# Designing a Two-Helix Binder for an Rrf2 Family Regulator

## The arginine and its surroundings

A loop arginine gives this site its most distinctive feature: a positive charge beside a largely greasy helical surface. It belongs to an Rrf2 family transcriptional regulator from an Actinomycetes bacterium, one of a family of bacterial proteins that control gene expression. The binder is a 65-residue miniprotein. Its structures, like every verdict on binding below, were computed, not measured.

Target sequence: MISITAKAPYGISALVELALSPEGTPVPAAEIARKRGIPPQFLEQICATLRRAGLLVSQRGVKGGFRLAKPASEITALEVVEILDGSLGAGAEGVFRDAADAARAVLGKRTIEELAKSEAGGASPMYFI

Starting binder: SREEKRERLRAFLRKEFGKNAEEQLEEMKSSGSMSDPLILELREMMDEVFEAAIEKIVDRVFKEN

A model of the two together, with the target as the first chain:
Amino acid sequence: MISITAKAPYGISALVELALSPEGTPVPAAEIARKRGIPPQFLEQICATLRRAGLLVSQRGVKGGFRLAKPASEITALEVVEILDGSLGAGAEGVFRDAADAARAVLGKRTIEELAKSEAGGASPMYFI
Amino acid sequence: SREEKRERLRAFLRKEFGKNAEEQLEEMKSSGSMSDPLILELREMMDEVFEAAIEKIVDRVFKEN
């Protein structure tokens, strides 16, 4: 059956934070956790998994942290979900495989860039100071 | 009727899938993990995911012929 855990929303939130940060600037894991309200130990696990999967790169040192390994426009919600929670409908047959494929299609249409833009553009009126 | 049976199955599947989505989002919201706009966006996306899955199940159970 289709099951998505808290890892996927936390992972998407972390990636959105990185997408909203200046390009090429690493963000410390502690700052991601603080800004997004993600438990730090949980975030460490998520970031390690995303780095192994090639969605994040890490940088050592005083100004180190994580940054996206590829453009946010190329990271789908689907690949984040399946990296963190496993393939949707794994072992499913018949109609449940078809249902999982339909779910995968929806998730594959959304990107981290799109989600980041939605958050940045929110309901707030733009004011210029 | 066939249409009534389809809607009953949808309602059942929505209830089963909705438990998972609500639990995830409430946990994130109660932990303070995301801003309200992103939580709303993710909820909408999860609703689309589950509705697409539900329709595949319903269509298969009640074959078009």

The arginine is the target's Arg110. In the starting model, Glu41 on the binder's second helix formed a salt bridge with it. Further along that helix, Val49, Ala53 and Ile57 lay against the target's Ala99, Ala103, Val106 and Leu107. The first helix reached the target's N-terminal residues, and the loop between the helices lay near Gly37 and Glu119. Each candidate below was compared with the parent, the best design so far.

## The long second helix

The first candidate combined aspartate in place of Glu41, leucine in place of Val49 and threonine in place of Ile57. This triple mutant should bind the target less avidly than the parent, by the model's prediction, so the parent stayed. Glu41 had paired with Arg110, Val49 had packed against Ala103, Val106 and Leu107, and Ile57 had covered Val95, Phe96 and Ala99. The mutant's pose was too uncertain to show which change mattered. Threonine's added polarity on a greasy patch is one possible cause.

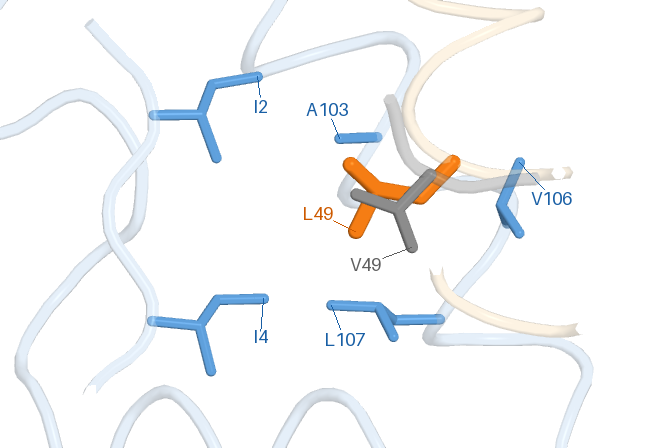
Leucine in place of Val49, with the target's Ile2, Ile4, Ala103, Val106 and Leu107; old side chain gray, new one orange, target residues blue. In every panel, a dashed line is a polar contact in that particular model; the text follows the consensus of the predictions, so the two can differ.

The next candidate carried methionine in place of Glu27, glutamate in place of Leu38 and valine in place of Glu41. Our model estimated that these mutations left binding about unchanged, and the parent was kept. Val41 gave up the salt bridge to Arg110 but packed on Leu115, Ser118 and Glu119. Glu38, which replaced a leucine resting on Glu119, gained a salt bridge with the target's Arg36 while sitting near the like charge of Glu119. One ionic pair may have made up for the other.

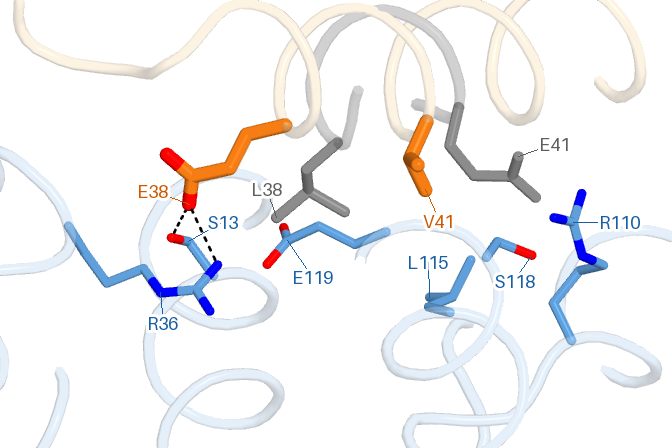
Glutamate in place of Leu38 and valine in place of Glu41, near the target's Ser13, Arg36, Arg110, Leu115, Ser118 and Glu119.

## The loop between the helices

A single mutation came next: proline in place of Met34, in the connecting loop. Against the target, this variant was predicted to perform about on par with the parent, which remained in place. Met34 had packed on Ser13, whereas Pro34 made no steady contact. That lone contact probably contributed little.

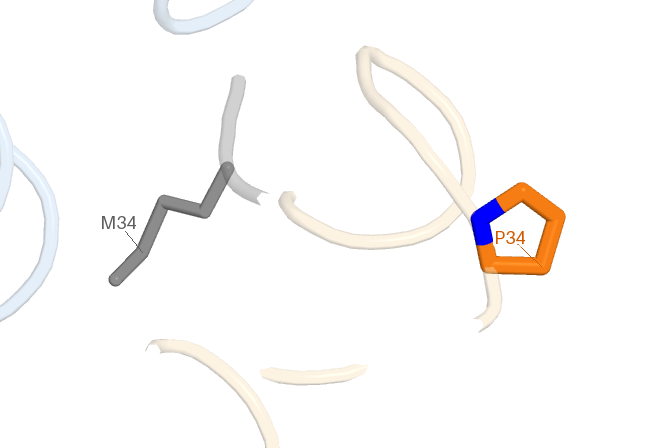
Proline in place of Met34, with the old binder laid onto the new pose and no target residue close enough to be drawn.

Another candidate joined asparagine in place of Glu27, threonine in place of Ser33 and leucine in place of Val49. After these mutations, the predicted affinity for the target was about the same, and the parent stood. Asn27 stayed at the fringe of Tyr10, as Glu27 had. Thr33 lost the packing of Ser33 on Gly37. Leu49 kept all three of valine's neighbors, Ala103, Val106 and Leu107, as might be expected of a similarly greasy side chain.

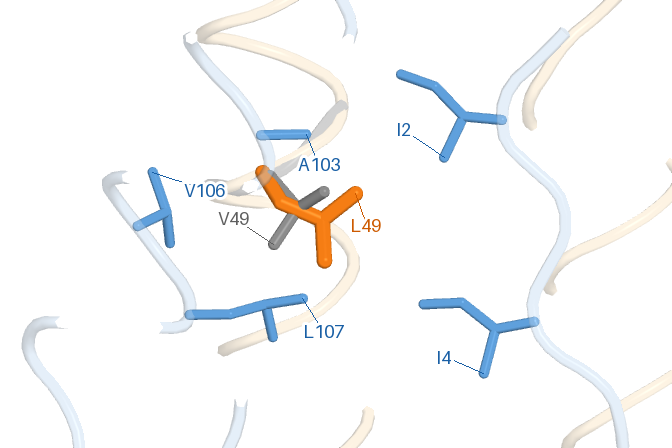
Leucine in place of Val49, with the target's Ile2, Ile4, Ala103, Val106 and Leu107.

## The helix face beside Arg110

The following candidate placed leucine in place of Met45, one helical turn beyond Glu41. Relative to the parent, this single mutation was predicted to make a better binder, and it was carried forward. Met45 had touched Ala77, Leu107 and Arg110; Leu45 kept the last two and lost Ala77. The contacts do not explain the gain, although the mutation acted alone and so earns the credit.

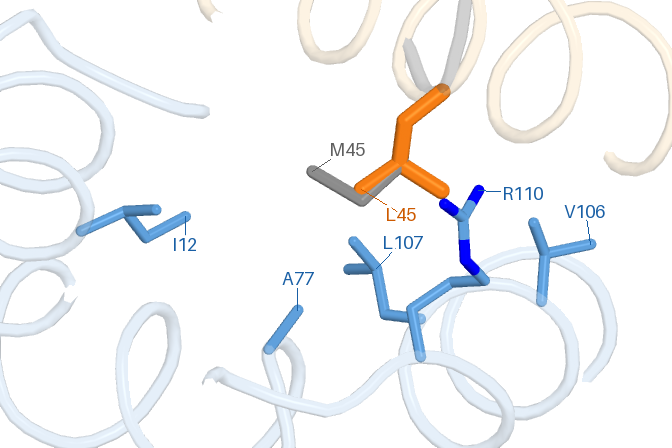
Leucine in place of Met45, with the target's Ile12, Ala77, Val106, Leu107 and Arg110.

With Leu45 in the parent, a candidate added glycine in place of Ser33, alanine in place of Val49 and glutamine in place of Asn65. This mutant should bind the target about as well as the parent, according to the prediction, and was not adopted. Gly33 lost the side-chain hydrogen bond from Ser33 to the backbone of Gly37. Ala49 still reached Ala103, Val106 and Leu107, and residue 65 touched nothing before or after. The small alanine apparently sufficed at position 49.

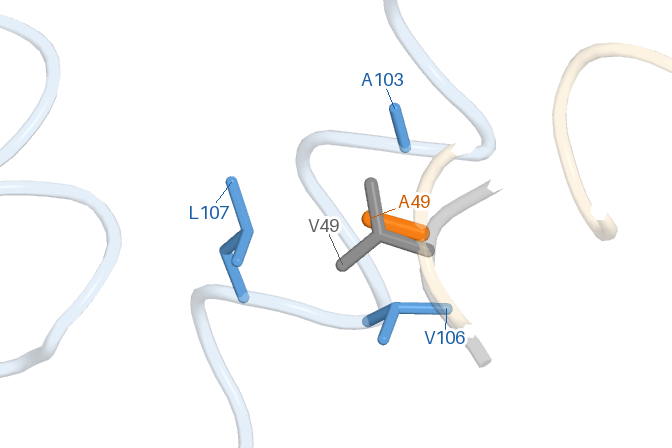
Alanine in place of Val49, with the target's Ala103, Val106 and Leu107.

## The turn near Glu119

Next came arginine in place of Ser31, glycine in place of Ser33 and phenylalanine in place of Leu38. Our model estimated that this combination boosted binding by a large margin, and it became the new parent. Ser31 had made no steady contact; Arg31 hydrogen-bonded to the backbone of Gly37 and packed on Pro39. Phe38 kept leucine's contacts with Ser13, Leu115 and Glu119 and added Val16. Met34 also gained Tyr10 and Arg36. The larger ring and longer arginine plausibly covered more surface, but their shares cannot be separated.

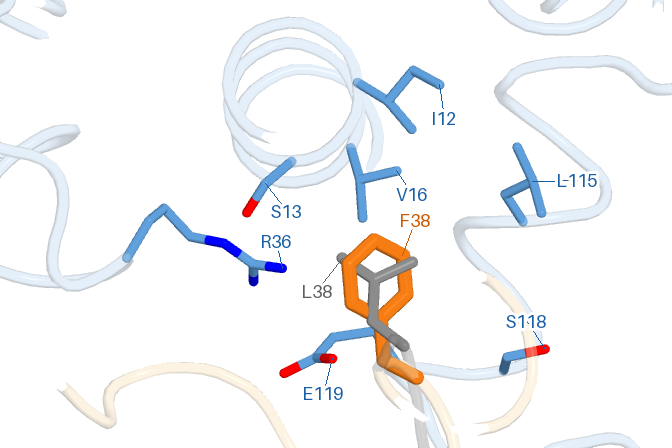
Phenylalanine in place of Leu38, with the target's Ile12, Ser13, Val16, Arg36, Leu115, Ser118 and Glu119.

A candidate then combined glutamine in place of Ser35, leucine in place of Phe38 and phenylalanine in place of Ala52. Against the target, it was predicted to perform far worse than the parent, which was retained. Ser35 had hydrogen-bonded to Glu119 through both backbone and side chain, Phe38 had packed on Ser13, Val16, Leu115 and Glu119, and Ala52 had lain on Ala102. No dependable pose emerged for the mutant. Phe52's bulk may have been hard to fit against the helix, but any of the three could be at fault.

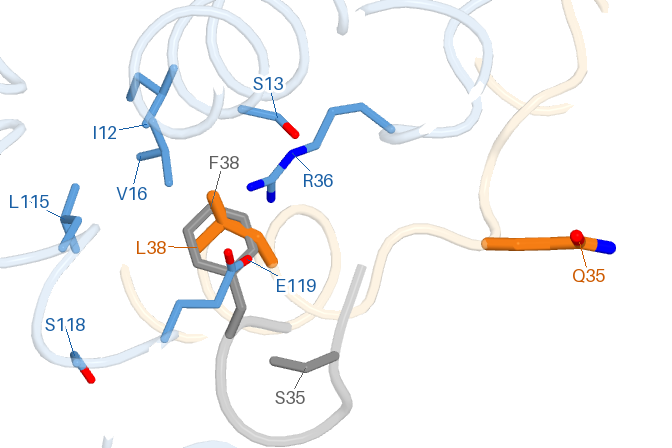
Leucine in place of Phe38 and glutamine in place of Ser35, near the target's Ile12, Ser13, Val16, Arg36, Leu115, Ser118 and Glu119.

## The first helix and the target's N-terminus

On the first helix, one candidate had aspartate in place of Phe17. After this mutation, the predicted affinity for the target was lower, and the parent kept its place. Phe17 had only grazed Ile2. Asp17 hydrogen-bonded to the backbone of Met1 and packed on that residue, yet the prediction still fell. A charge probably suits these nonpolar side chains less well than an aromatic ring.

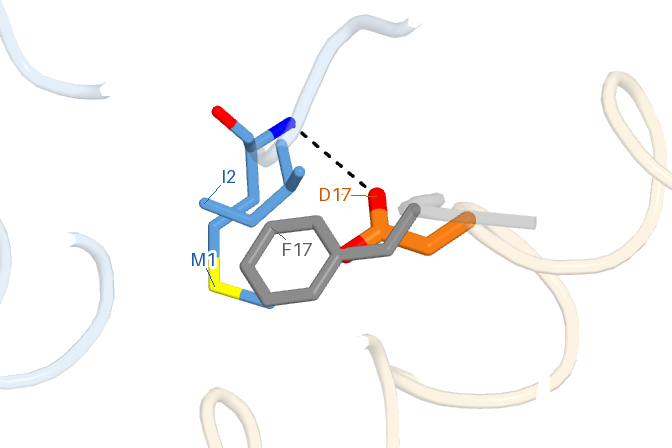
Aspartate in place of Phe17, with the target's Met1 and Ile2.

The next candidate had alanine in place of Gly32, asparagine in place of Leu42 and tryptophan in place of Val49. Relative to the parent, these mutations were predicted to make a far poorer binder, and they were dropped. Gly32 had skirted Arg36 and Gly37, Leu42 had skirted Ile12, and Val49 had packed on Ala103, Val106 and Leu107. With no reliable pose, the cause is open; tryptophan's size and asparagine's polarity are both suspects.

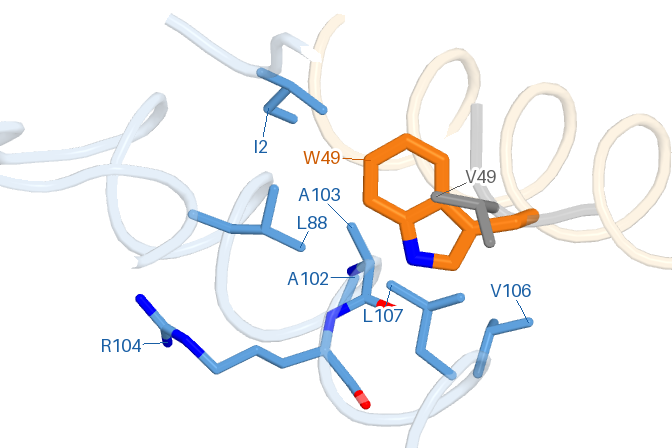
Tryptophan in place of Val49, laid onto the earlier design's pose, with the target's Ile2, Leu88, Ala102, Ala103, Arg104, Val106 and Leu107.

Another candidate brought leucine in place of Glu27, aspartate in place of Met34 and arginine in place of Glu41. This mutant should bind the target far less avidly than the parent, the model predicted, and the parent stayed. Leu27 remained at the edge of Tyr10. Asp34 lost Met34's packing on Tyr10, Ser13 and Arg36, and Ser35's hydrogen bonds to Glu119 disappeared. Arg41 replaced the salt bridge to Arg110 with a hydrogen bond to the backbone of Gly122. Placing like charges near each other probably hurt, though the mutations were not tested apart.

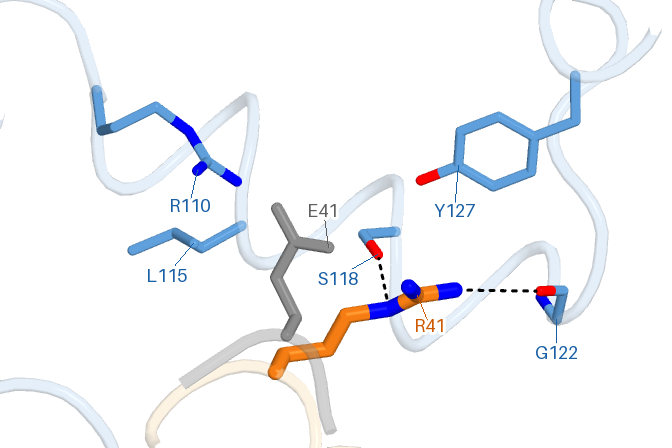
Arginine in place of Glu41, with the target's Arg110, Leu115, Ser118, Gly122 and Tyr127.

Next, isoleucine in place of Gln24 was joined by alanine in place of Pro37 and methionine in place of Ala53. Our model estimated that the trio boosted binding, and it was carried forward. Gln24 had packed on Thr5 and Ala6 and hydrogen-bonded to Ala6's backbone; Ile24 gave up that bond but also covered Ile4 and Pro9. Met53 added Ile2 and Ala103 to Ala99, while Ala37 stayed peripheral. More greasy contact is a plausible reason for the gain, which the three mutations share.

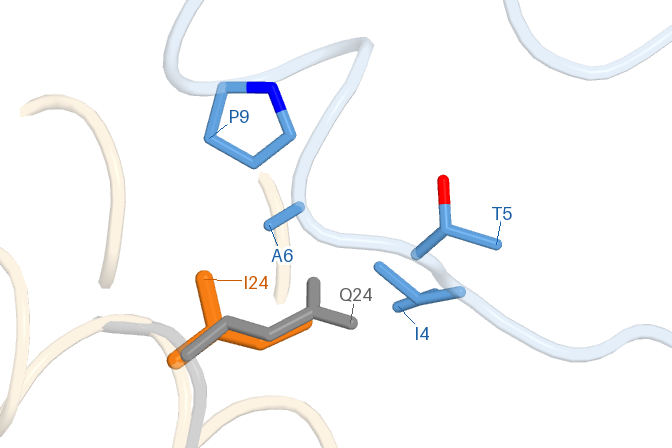
Isoleucine in place of Gln24, with the target's Ile4, Thr5, Ala6 and Pro9.

## The loop and second helix together

From this new parent, a candidate took proline in place of Met34, alanine in place of Glu41 and alanine in place of Val49. Against the target, it was predicted to perform about on par with the parent, and nothing was carried forward. Pro34 kept only Arg36 of Met34's three contacts. Ala41 lost the salt bridge, whereas Ala49 kept all of valine's neighbors. New packing by Phe38 on Ile12 and by Leu45 on Arg110 may have offset the losses.

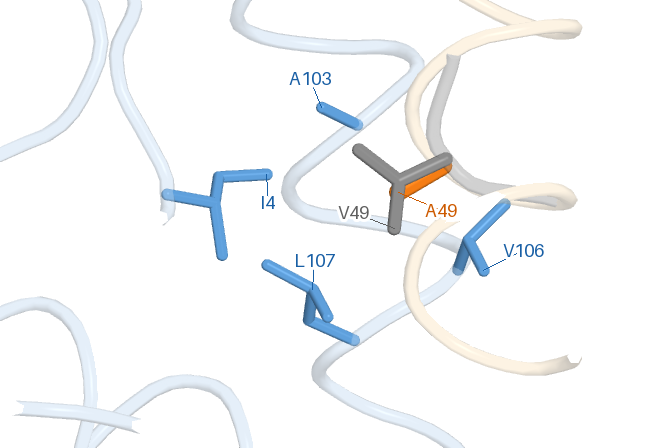
Alanine in place of Val49, with the target's Ile4, Ala103, Val106 and Leu107.

A related candidate kept Val49 but had proline in place of Met34, alanine in place of Glu41 and alanine in place of Met53. After these mutations, the predicted affinity was again about the same, so the parent remained. Ala53 held Ala99 but lost Ile2 and Ala103. Pro34 and Ala41 lost the same contacts as before, and Phe38 and Leu45 again picked up Ile12 and Arg110, a possible compensation.

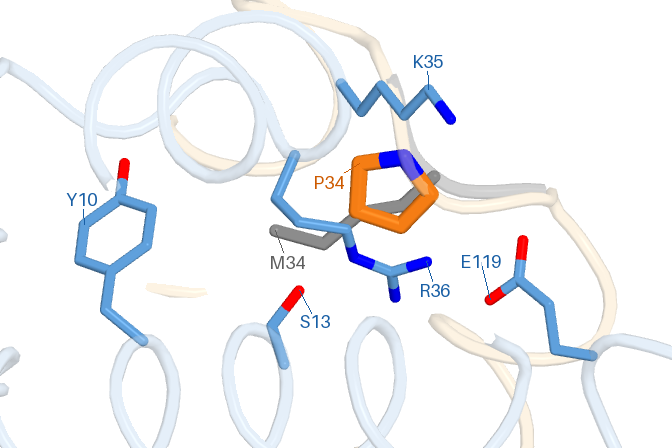
Proline in place of Met34, with the target's Tyr10, Ser13, Lys35, Arg36 and Glu119.

Then came arginine in place of Glu27, leucine in place of Ala37 and tyrosine in place of Val49. Relative to the parent, this combination was predicted to make a far poorer binder, and it was set aside. Arg27 stayed at Tyr10's edge, Leu37 packed on Ser118, and Tyr49 touched the same three residues as valine. The contacts do not account for so large a drop; the bulk of Tyr49 is only a possible cause.

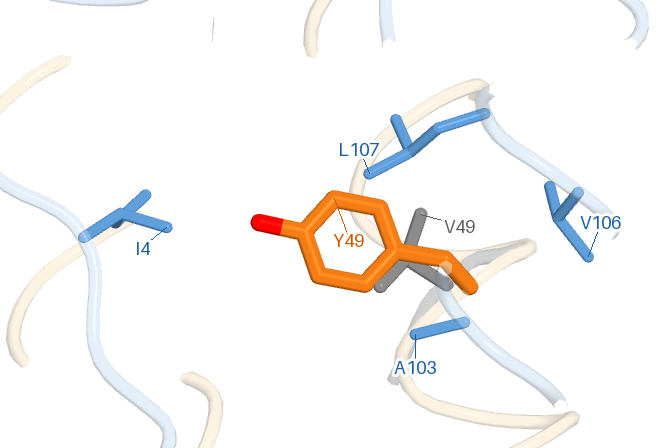
Tyrosine in place of Val49, with the target's Ile4, Ala103, Val106 and Leu107.

The next candidate had threonine in place of Ile24, asparagine in place of Met34 and isoleucine in place of Ala37. This mutant should bind the target about as well as the parent, by prediction, and the parent was unchanged. Thr24 lost Ile4 and Thr5 but gained Tyr10. Asn34 exchanged packing for hydrogen bonds to Ser13 and Arg36, and Ile37 stayed peripheral. Asparagine's new polar contacts may have balanced the lost greasy ones.

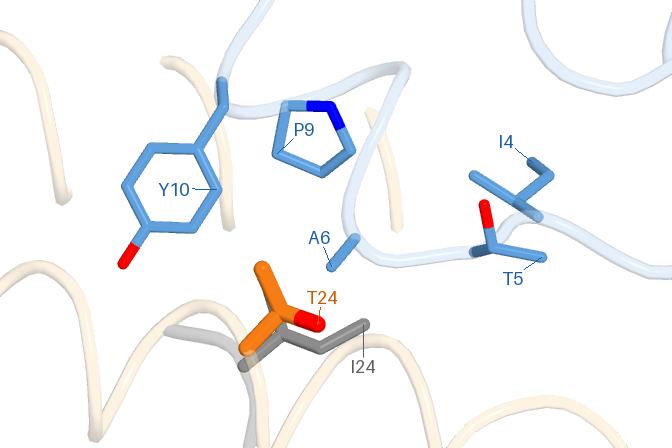
Threonine in place of Ile24, with the target's Ile4, Thr5, Ala6, Pro9 and Tyr10.

The parent at this point, carrying Ile24, Arg31, Gly33, Ala37, Phe38, Leu45 and Met53, was the best design overall, predicted to bind far better than the starting one.

Final binder: SREEKRERLRAFLRKEFGKNAEEILEEMKSRGGMSDAFILELRELMDEVFEAMIEKIVDRVFKEN

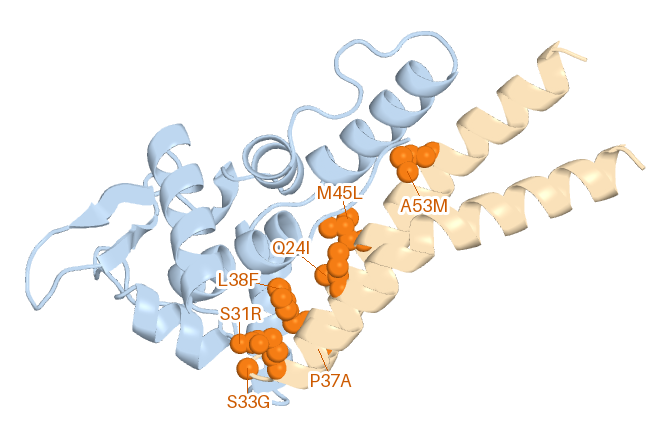
The whole final complex, with the target pale blue, the binder pale orange, and side chains that differ from the start as orange spheres.

## What this target wants from a binder

The predictions favor a greasy second helix. Leucine at position 45 has the clearest support, having been tested alone. Position 49, facing Ala103, Val106 and Leu107, accepted valine, leucine or alanine, while tryptophan and tyrosine appeared only in combinations that fell sharply; small to medium nonpolar side chains are the safer choice. Position 53 seems to tolerate either alanine or methionine.

At the N-terminal end of the target, the predictions favor an aromatic residue over a charge at position 17, another mutation tested alone. Isoleucine at position 24 came in with a gain, but threonine there did about as well in other company.

Near the turn, Arg31, Gly33 and Phe38 arrived together with the largest gain, so they are best kept as a set. Position 34 is forgiving: proline cost little, even alone, and asparagine was tolerated in combination, though aspartate appeared in a failing group.

The salt bridge to the target's Arg110 looks useful but not essential, since valine or alanine at position 41 held level in combinations. Arginine there is best avoided, as is added bulk at position 52, though neither was tested alone.